# Mutating a minibinder against a bacterial acetyltransferase-like enzyme

The starting design is a 72-residue minibinder that rests its first and third helices on a largely hydrophobic, helical surface. Its target is a bacterial acetyltransferase-like enzyme of the isoleucine patch superfamily. All structures and binding effects here come from computation, not experiment.

Target sequence: MLKAFSSCLSIVPVKLREFLWSSSGIFDGPFAIALRYCILKSLIKDCGDNVYVGKFVCVRNWSGLSIGSNVSIHAMCYIDAAGGVSVGDNVSIAHQVSLISFNHSYQNILLPIKYNPNKLAPIAIHEDVWVGCGVRLLAGVVVEQRSIVAAGAVVNRAVERGSIVGGVPAKKIGMVSQLQTIEK

Starting design: GPLLKTPEARGARYFELFSDFVVAVVRLDRGAAERALDRIERMARDYSGDPDARLMLRFARVIFAALERRLQ

Here is the predicted structure of the unmutated complex.
């Protein structure tokens, strides 16, 4: 049903689908949630199953976004996939997270920074990751599997598998529990 | 009427109605799509206090207009 409905949306121009997306943002009932999923699936590069999107999520450059299965993206997140954004399976993204897959260059000292060209670099969130509320993932960041990004962190470098990172800029502050190696 | 007491029960009924509409649209069957839209309009009237019913109707109207343009 939902897959067939997402395919049917292809007769609706992208601008109208984006309008429907925006107008759904104030609704929180079961129908609104399902409808946001269908619109999302019709607009992004790849979309798995069981994807929840909360209220007032903003997406730019839809065709650069890929999302796996069993993903939640909570309210007021901002995603700009100009450089590509991929989200793996079993990821939870808390409210007010920003994923920004570009940055301004500043190498041309003869121009104001605002006029230096953008540099695109992909963001990848691997499977089984929890991204805390208010986190900023910056261009080129890879968050490896089974990691936690603590609330409010600004991540400007890779997050190693199984780590807990926090702060501004984010640093490793711990490890997620792992299977104990049996020695004897 | 107001026999659908829970948001989940209403949501299920809205999806049934919306599914009939979507099938007609996929088939490019304007007449069937219009008849399904009429049922959606009646449901939205019956449940006018439910934001989901208003959202369903809004989406159906936008999609129906897109169908009409596609068929010209």
């Amino acid at each position: 049903m939902l897959k067939a409905f997402s395919s049917c949306l292809s007769i609706v121009p992208v601008k109208l689908r984006e309008f429907l997306w925006s107008s759904s943002g104030i609704f929180d009932g079961p129908f609104a949630i399902a409808l946001r999923y269908c619109i999302l699936k019709s607009l992004i590069k790849d979309c798995g199953d069981n994807v929840y999107v909360g209220k007032f999520v903003c997406v730019r450059n839809w065709s650069g976004l890929s999302i796996g299965s069993n993903v939640s993206i909570h309210a007021m997140c901002y995603i700009d996939a100009a450089g590509g954004v991929s989200v793996g399976d079993n990821v939870s993204i808390a409210h007010q997270v920003s994923l920004i897959s570009f940055n301004h260059s500043y190498q041309n000292i003869l121009l104001p920074i605002k006029y230096n060209p953008n540099k695109l670099a992909p963001i990848a969130i691997h499977e089984d990751v929890w991204v805390g509320c208010g986190v900023r993932l910056l261009a080129g960041v890879v968050v490896e599997q089974r990691s936690i990004v603590a609330a409010g962190a600004v991540v400007n470098r890779a997050v190693e598998r199984g780590s807990i990172v926090g702060g501004v800029p984010a640093k490793k502050i711990g490890m997620v529990s792992q299977l104990q190696t049996i020695e004897k | 009427g107001p026999l659908l007491k829970t948001p989940e029960a209403r949501g299920a009924r809205y999806f049934e109605l919306f599914s009939d509409f979507v099938v007609a649209v996929v088939r490019l069957d304007r007449g069937a799509a219009e008849r399904a839209l009429d049922r959606i309009e009646r449901m939205a009237r019956d449940y006018s206090g439910d934001p989901d019913a208003r959202l369903m109707l809004r989406f159906a109207r936008v999609i129906f207009a897109a169908l009409e343009r596609r068929l010209q």

Binder Tyr14, Phe15, Phe18 and Met56 gather around target Phe31, while binder Asp52 hydrogen-bonds to the backbone of target Phe31 and Ala32. Further along helix 3, Leu55 and Phe59 cover a patch that includes target Leu20, Phe27 and Leu35.

Every mutation is in the binder. Each variant is built on and compared with the baseline, the best design so far.

## F18M, D52I and R69W

Problem: How do F18M, D52I and R69W affect the starting design?

Solution: Predicted affinity decreases, and the mutations are dropped. The variant cannot be placed reliably, so its contacts are unknown. Isoleucine cannot make the side-chain hydrogen bonds of binder Asp52, a plausible cost, but the ring against target Phe5 and Phe31 also disappears.

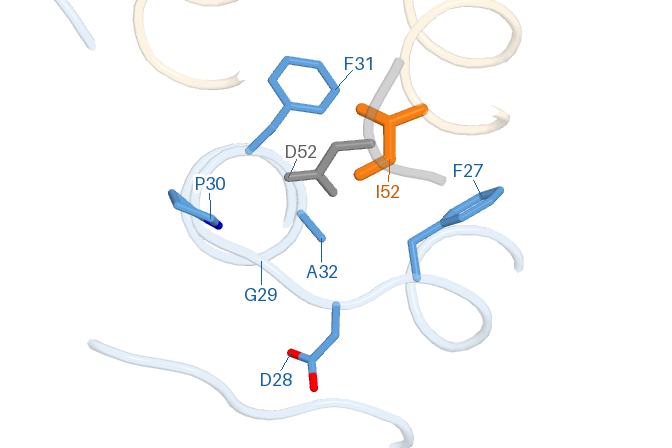
D52I near target Phe27 through Ala32, with the old side chain gray, the new one orange and target residues blue. These views use one predicted model apiece and draw its polar contacts as dashes; only those that persist from model to model count as bonds in the text.

## E8D and F59R

Problem: What follows from E8D with F59R?

Solution: The result is a predicted loss, and the baseline stays. Binder Glu8 only grazes target Pro30, whereas binder Phe59 lies against target Leu20, Leu35 and Ile39. Charged arginine probably suits that greasy patch poorly, though the variant's placement is uncertain.

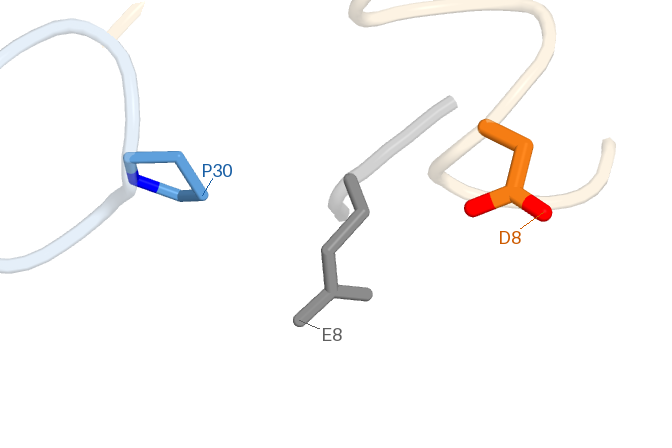
E8D beside target Pro30, with the variant laid onto the baseline's pose.

## F18Y and L55F

Problem: Do F18Y and L55F help or hurt?

Solution: Predicted affinity falls, so neither is kept. Tyrosine adds a hydroxyl to a ring that meets target Phe5 and Phe31, and phenylalanine adds bulk where leucine fits among target Ser24, Phe27, Ala32 and Leu35. Either could disturb the fit, but no dependable structure emerges.

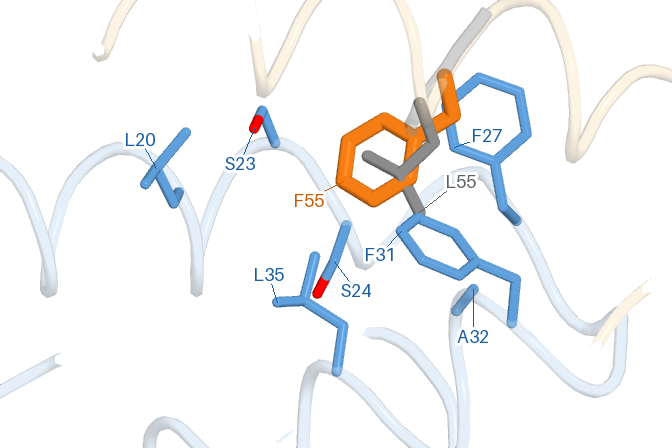
L55F among target Ser24, Phe27, Phe31, Ala32 and Leu35.

## Y14R, V26G and M56Q

Problem: What do Y14R, V26G and M56Q do together?

Solution: They bring a predicted loss and are set aside. The binding geometry is unresolved, but two partners of target Phe31 become more polar. Glycine also removes the side chain touching target Cys8 and may loosen the binder's helix.

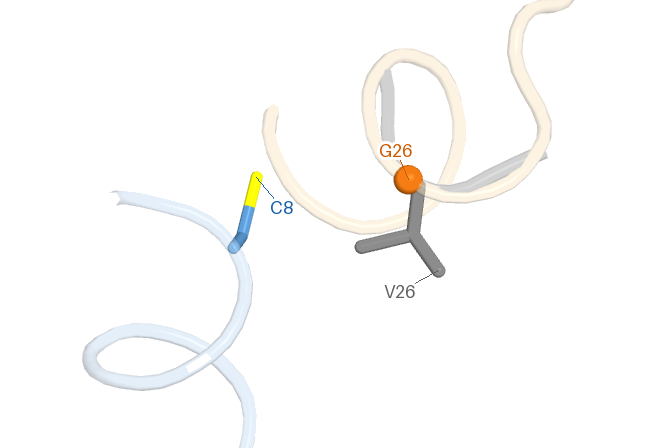
V26G near target Cys8, overlaid on the baseline's pose.

## V23R, R58F and A66K

Problem: How does a variant with V23R, R58F and A66K fare?

Solution: Predicted affinity increases greatly, making this the new baseline. Binder Arg58 only brushes target Ser23, while its replacement, phenylalanine, lies against target Phe19. Binder Arg23 lightly touches target Cys8, and binder Lys66 gives up alanine's contact with target Val12.

Elsewhere, binder Phe15 reaches target Cys38, and binder Ser19 switches from target Met1 to Phe5. The interface appears to resettle, and no single mutation can take the credit.

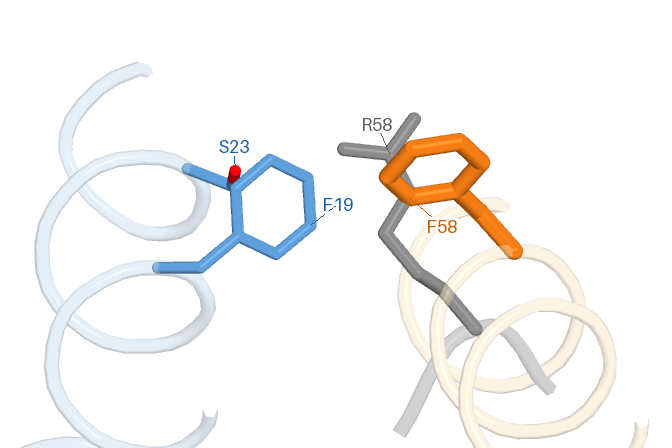
R58F with target Phe19 and Ser23.

## L55F and F59Y

Problem: What happens when L55F is paired with F59Y?

Solution: A large predicted loss leaves the baseline in place. Binder Tyr59 adds hydrogen bonds to target Ser23 and the backbone of target Leu20 and Ser24, and binder Phe55 extends to target Ser24 and Leu35. However, binder Asp52 loses its bond to target Ala32. The larger side chains may push the helix out of position, so added contacts need not mean a better fit.

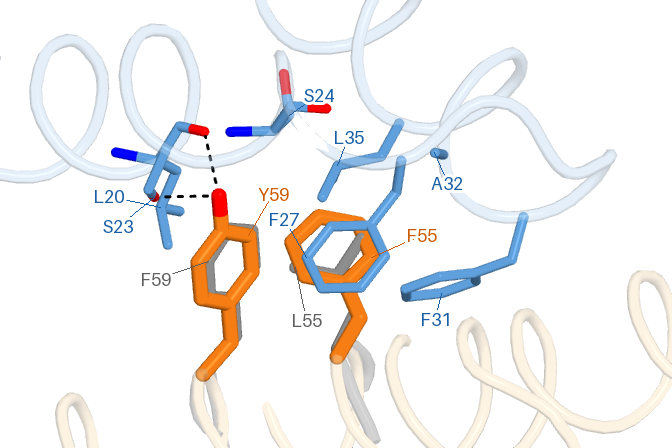
F59Y and L55F with target Leu20, Ser23, Ser24, Phe27 and Phe31.

## R23F, L55M and F59A

Problem: Where do R23F, L55M and F59A leave the design?

Solution: Predicted affinity is essentially unchanged, and the baseline stands. Binder Ala59 gives up most of phenylalanine's contact, but binder Phe23 now meets target Phe5 and Cys8. Flexible binder Met55 still touches target Phe27 and Phe31. Opposing effects may cancel, or each may be small.

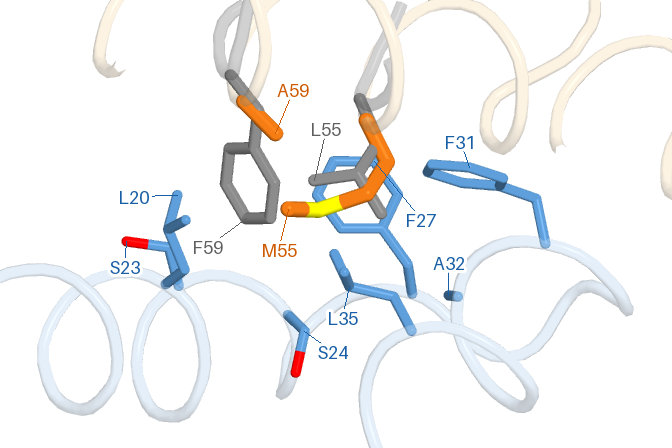
L55M and F59A facing target Leu20, Ser24, Phe27, Phe31 and Leu35.

## D52L and L55V

Problem: What is the effect of D52L with L55V?

Solution: Predicted affinity decreases sharply, and both are discarded. Leucine resembles aspartate in shape but cannot replace its hydrogen bonds to the target backbone, and valine has less reach toward target Ala32. Without a trustworthy model of the complex, both explanations remain tentative.

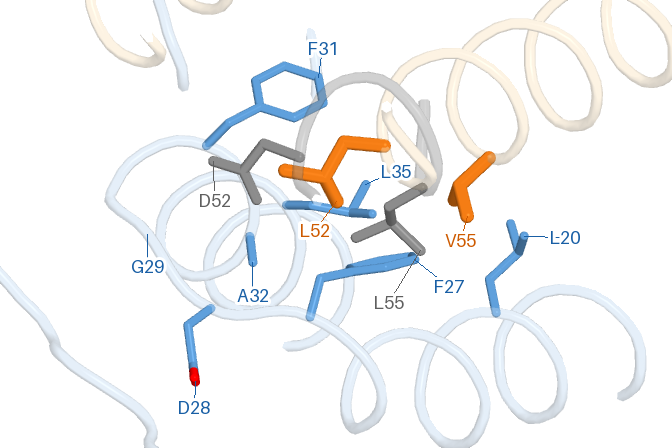
D52L and L55V near target Phe27, Gly29, Phe31 and Ala32.

## Y14I, S19Q and D52K

Problem: How does the baseline respond to Y14I, S19Q and D52K?

Solution: The predicted loss is large, so nothing carries forward. No clear binding mode emerges. Lysine cannot accept backbone hydrogen bonds as aspartate can, although removing a ring beside target Phe31 or lengthening the side chain beside target Phe5 may also matter.

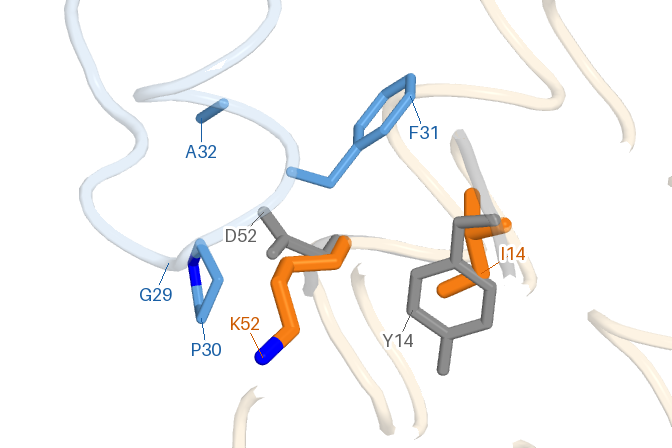
D52K and Y14I around target Gly29 through Ala32, superimposed on the baseline's pose.

## P51D and L55V

Problem: What comes of combining P51D and L55V?

Solution: Predicted affinity drops steeply, and the baseline holds. Binder Asp51 loses proline's contact with target Phe27, and binder Val55 no longer reaches target Ala32. Helix 1 also loses contacts with target Met1, Pro30 and Cys38, suggesting that the disturbance spreads.

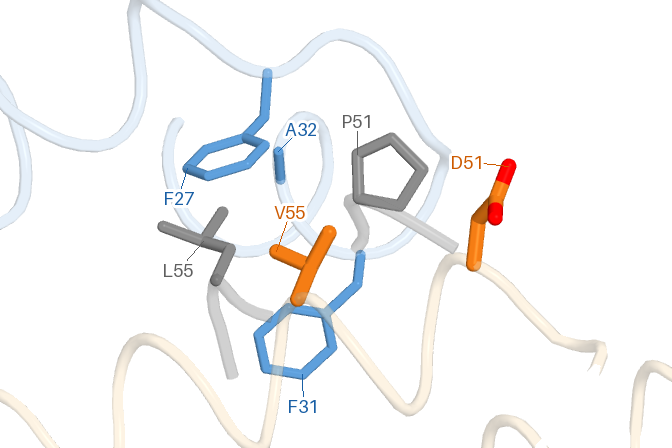
L55V and P51D beside target Phe27, Phe31 and Ala32.

## E8W and R23L

Problem: Which way do E8W and R23L move the design?

Solution: Predicted affinity decreases, and neither is retained. Before and after, binder position 8 only skims target Pro30, as position 23 does target Cys8. The contacts do not explain this result.

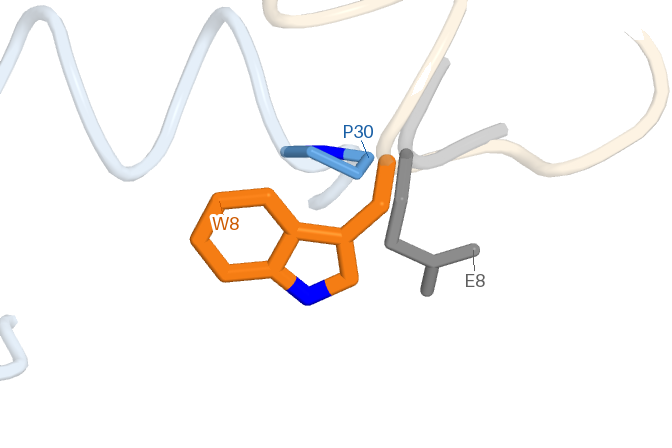
E8W next to target Pro30.

## Y14R and F59W

Problem: How do Y14R and F59W fare as a pair?

Solution: They give a large predicted loss and are dropped. Arginine removes an aromatic partner of target Phe31, and tryptophan may be too bulky for the space by target Leu20, Ser23, Ser24 and Leu35. The modelled complex is too uncertain to confirm either cause.

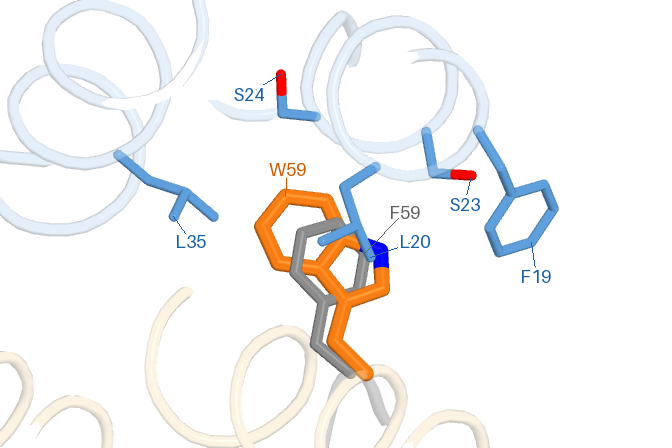
F59W near target Leu20, Ser23, Ser24 and Leu35, laid onto the baseline's pose.

## P7I, F15V and P51I

Problem: What results from P7I, F15V and P51I?

Solution: Predicted affinity decreases greatly, so the baseline remains. Binder Phe15 spans target Met1, Leu2, Phe5, Phe31, Ala34 and Cys38, of which valine reaches only Leu2 and Phe5. Binder Ile7 moves from target Pro30 to Leu2 and Ala34, while binder Ile51 stays on target Phe27.

Binder Leu3 picks up target Tyr37 and Asn50, but binder Asp52 loses its bond to target Ala32. New peripheral contacts apparently cannot make up for a depleted core.

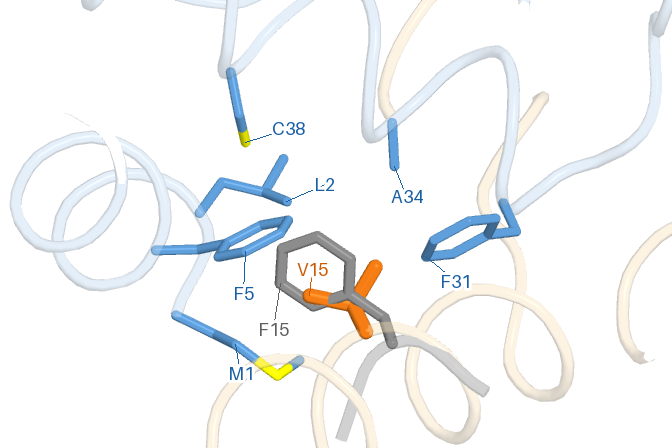
F15V among target Met1, Leu2, Phe5, Phe31, Ala34 and Cys38.

## F58G and I63L

Problem: What do F58G and I63L change?

Solution: A predicted gain makes this variant the baseline. Binder Leu63 settles against target Leu16, which isoleucine only grazes, perhaps because leucine branches farther from the backbone. Binder Gly58 gives up the contact with target Phe19, so that contact appears dispensable here.

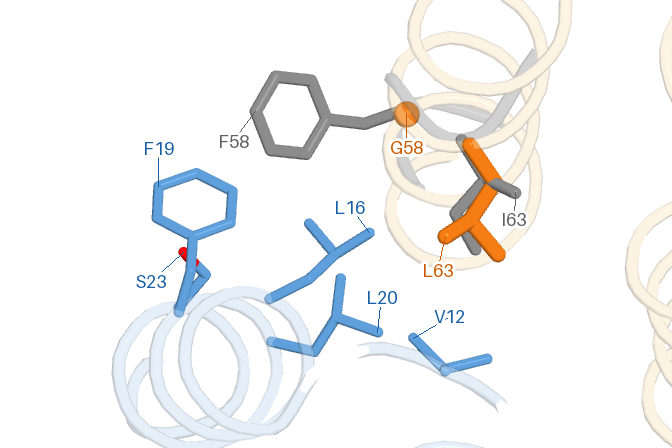
I63L and F58G with target Val12, Leu16, Phe19, Leu20 and Ser23.

## F59H and K66A

Problem: Do F59H and K66A help or hurt?

Solution: Predicted affinity increases, and both enter the baseline. Binder His59 loses phenylalanine's contacts with target Ser24 and Leu35, but keeps target Leu20 and hydrogen-bonds to target Ser23. A compact polar ring may suit this mixed surface. Binder Leu55 also gains target Ser24, and binder Leu63 gains target Leu20. Restored binder Ala66, like lysine, scarcely meets target Leu16, though it could help by stabilizing the helix.

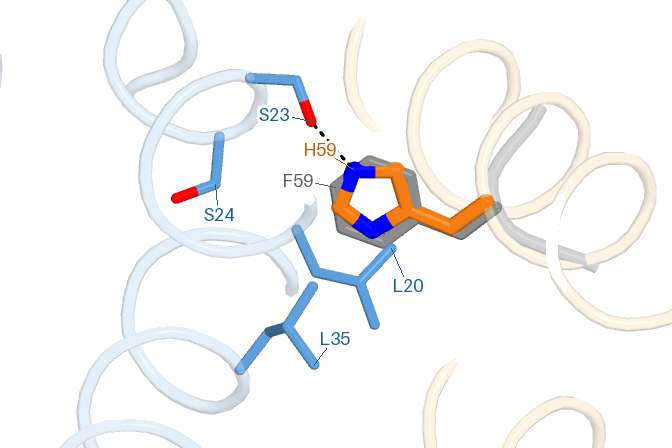
F59H beside target Leu20, Ser23, Ser24 and Leu35.

## F18Y, V22S and L55I

Problem: What happens with F18Y, V22S and L55I?

Solution: A large predicted loss rules them out, and the variant has no convincing placement. Two hydrophobic partners of target Phe5 acquire hydroxyls that may be costly to bury. Isoleucine, branched close to the backbone like valine, may also fit poorly beside target Phe27 and Phe31.

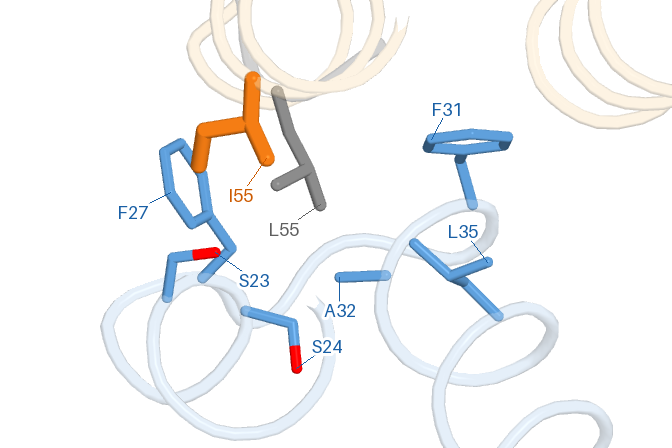
L55I near target Ser24, Phe27, Phe31 and Ala32, overlaid on the baseline's pose.

## F15N and F18Y

Problem: How does the design respond to F15N with F18Y?

Solution: Predicted affinity falls sharply, and the baseline is kept. Both original rings touch target Phe5 and Phe31, so polar replacements probably disrupt this aromatic cluster. Their own contacts cannot be assigned reliably.

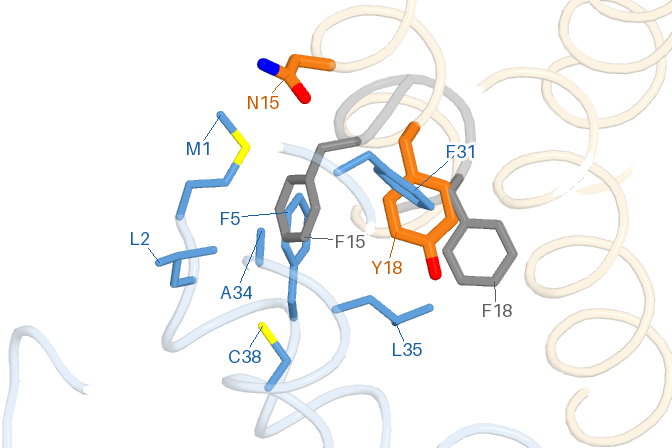
F15N and F18Y with target Leu2, Phe5, Phe31, Ala34 and Leu35.

## The design with V23R, R58G, F59H and I63L

The best design overall carries these four mutations. It shows a large predicted gain over the start, and its interface is modelled with confidence.

Final design: GPLLKTPEARGARYFELFSDFVRAVVRLDRGAAERALDRIERMARDYSGDPDARLMLGHARVLFAALERRLQ

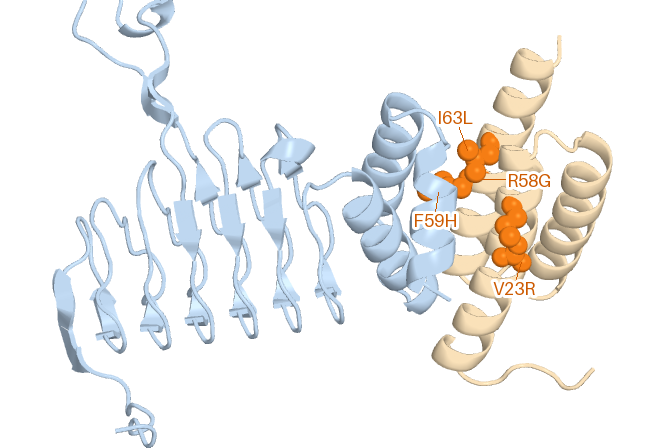
The final complex, with the target pale blue, the binder pale orange and side chains that differ from the start as orange spheres.

## What this target wants from a binder

Every variant combines mutations, so preferences at single positions are inferences. The predictions favor a hydrophobic core around target Phe5 and Phe31, supplied by binder Tyr14, Phe15, Phe18, Val22 and Met56. Beside it, they favor binder Asp52 as a short hydrogen-bond acceptor for the target backbone, with binder Pro51 and Leu55 against target Phe27. Methionine may be tolerated at 55.

Further along helix 3, they favor histidine at 59, bridging target Leu20 and Ser23, and leucine at 63 against target Leu16 and Leu20. Binder position 58 seems not to need a large side chain.

Predicted losses accompany polar substitutions in the core, any tested replacement of binder Asp52, a smaller residue at 15, phenylalanine, valine or isoleucine at 55, and arginine, tyrosine or tryptophan at 59. These are the changes to avoid.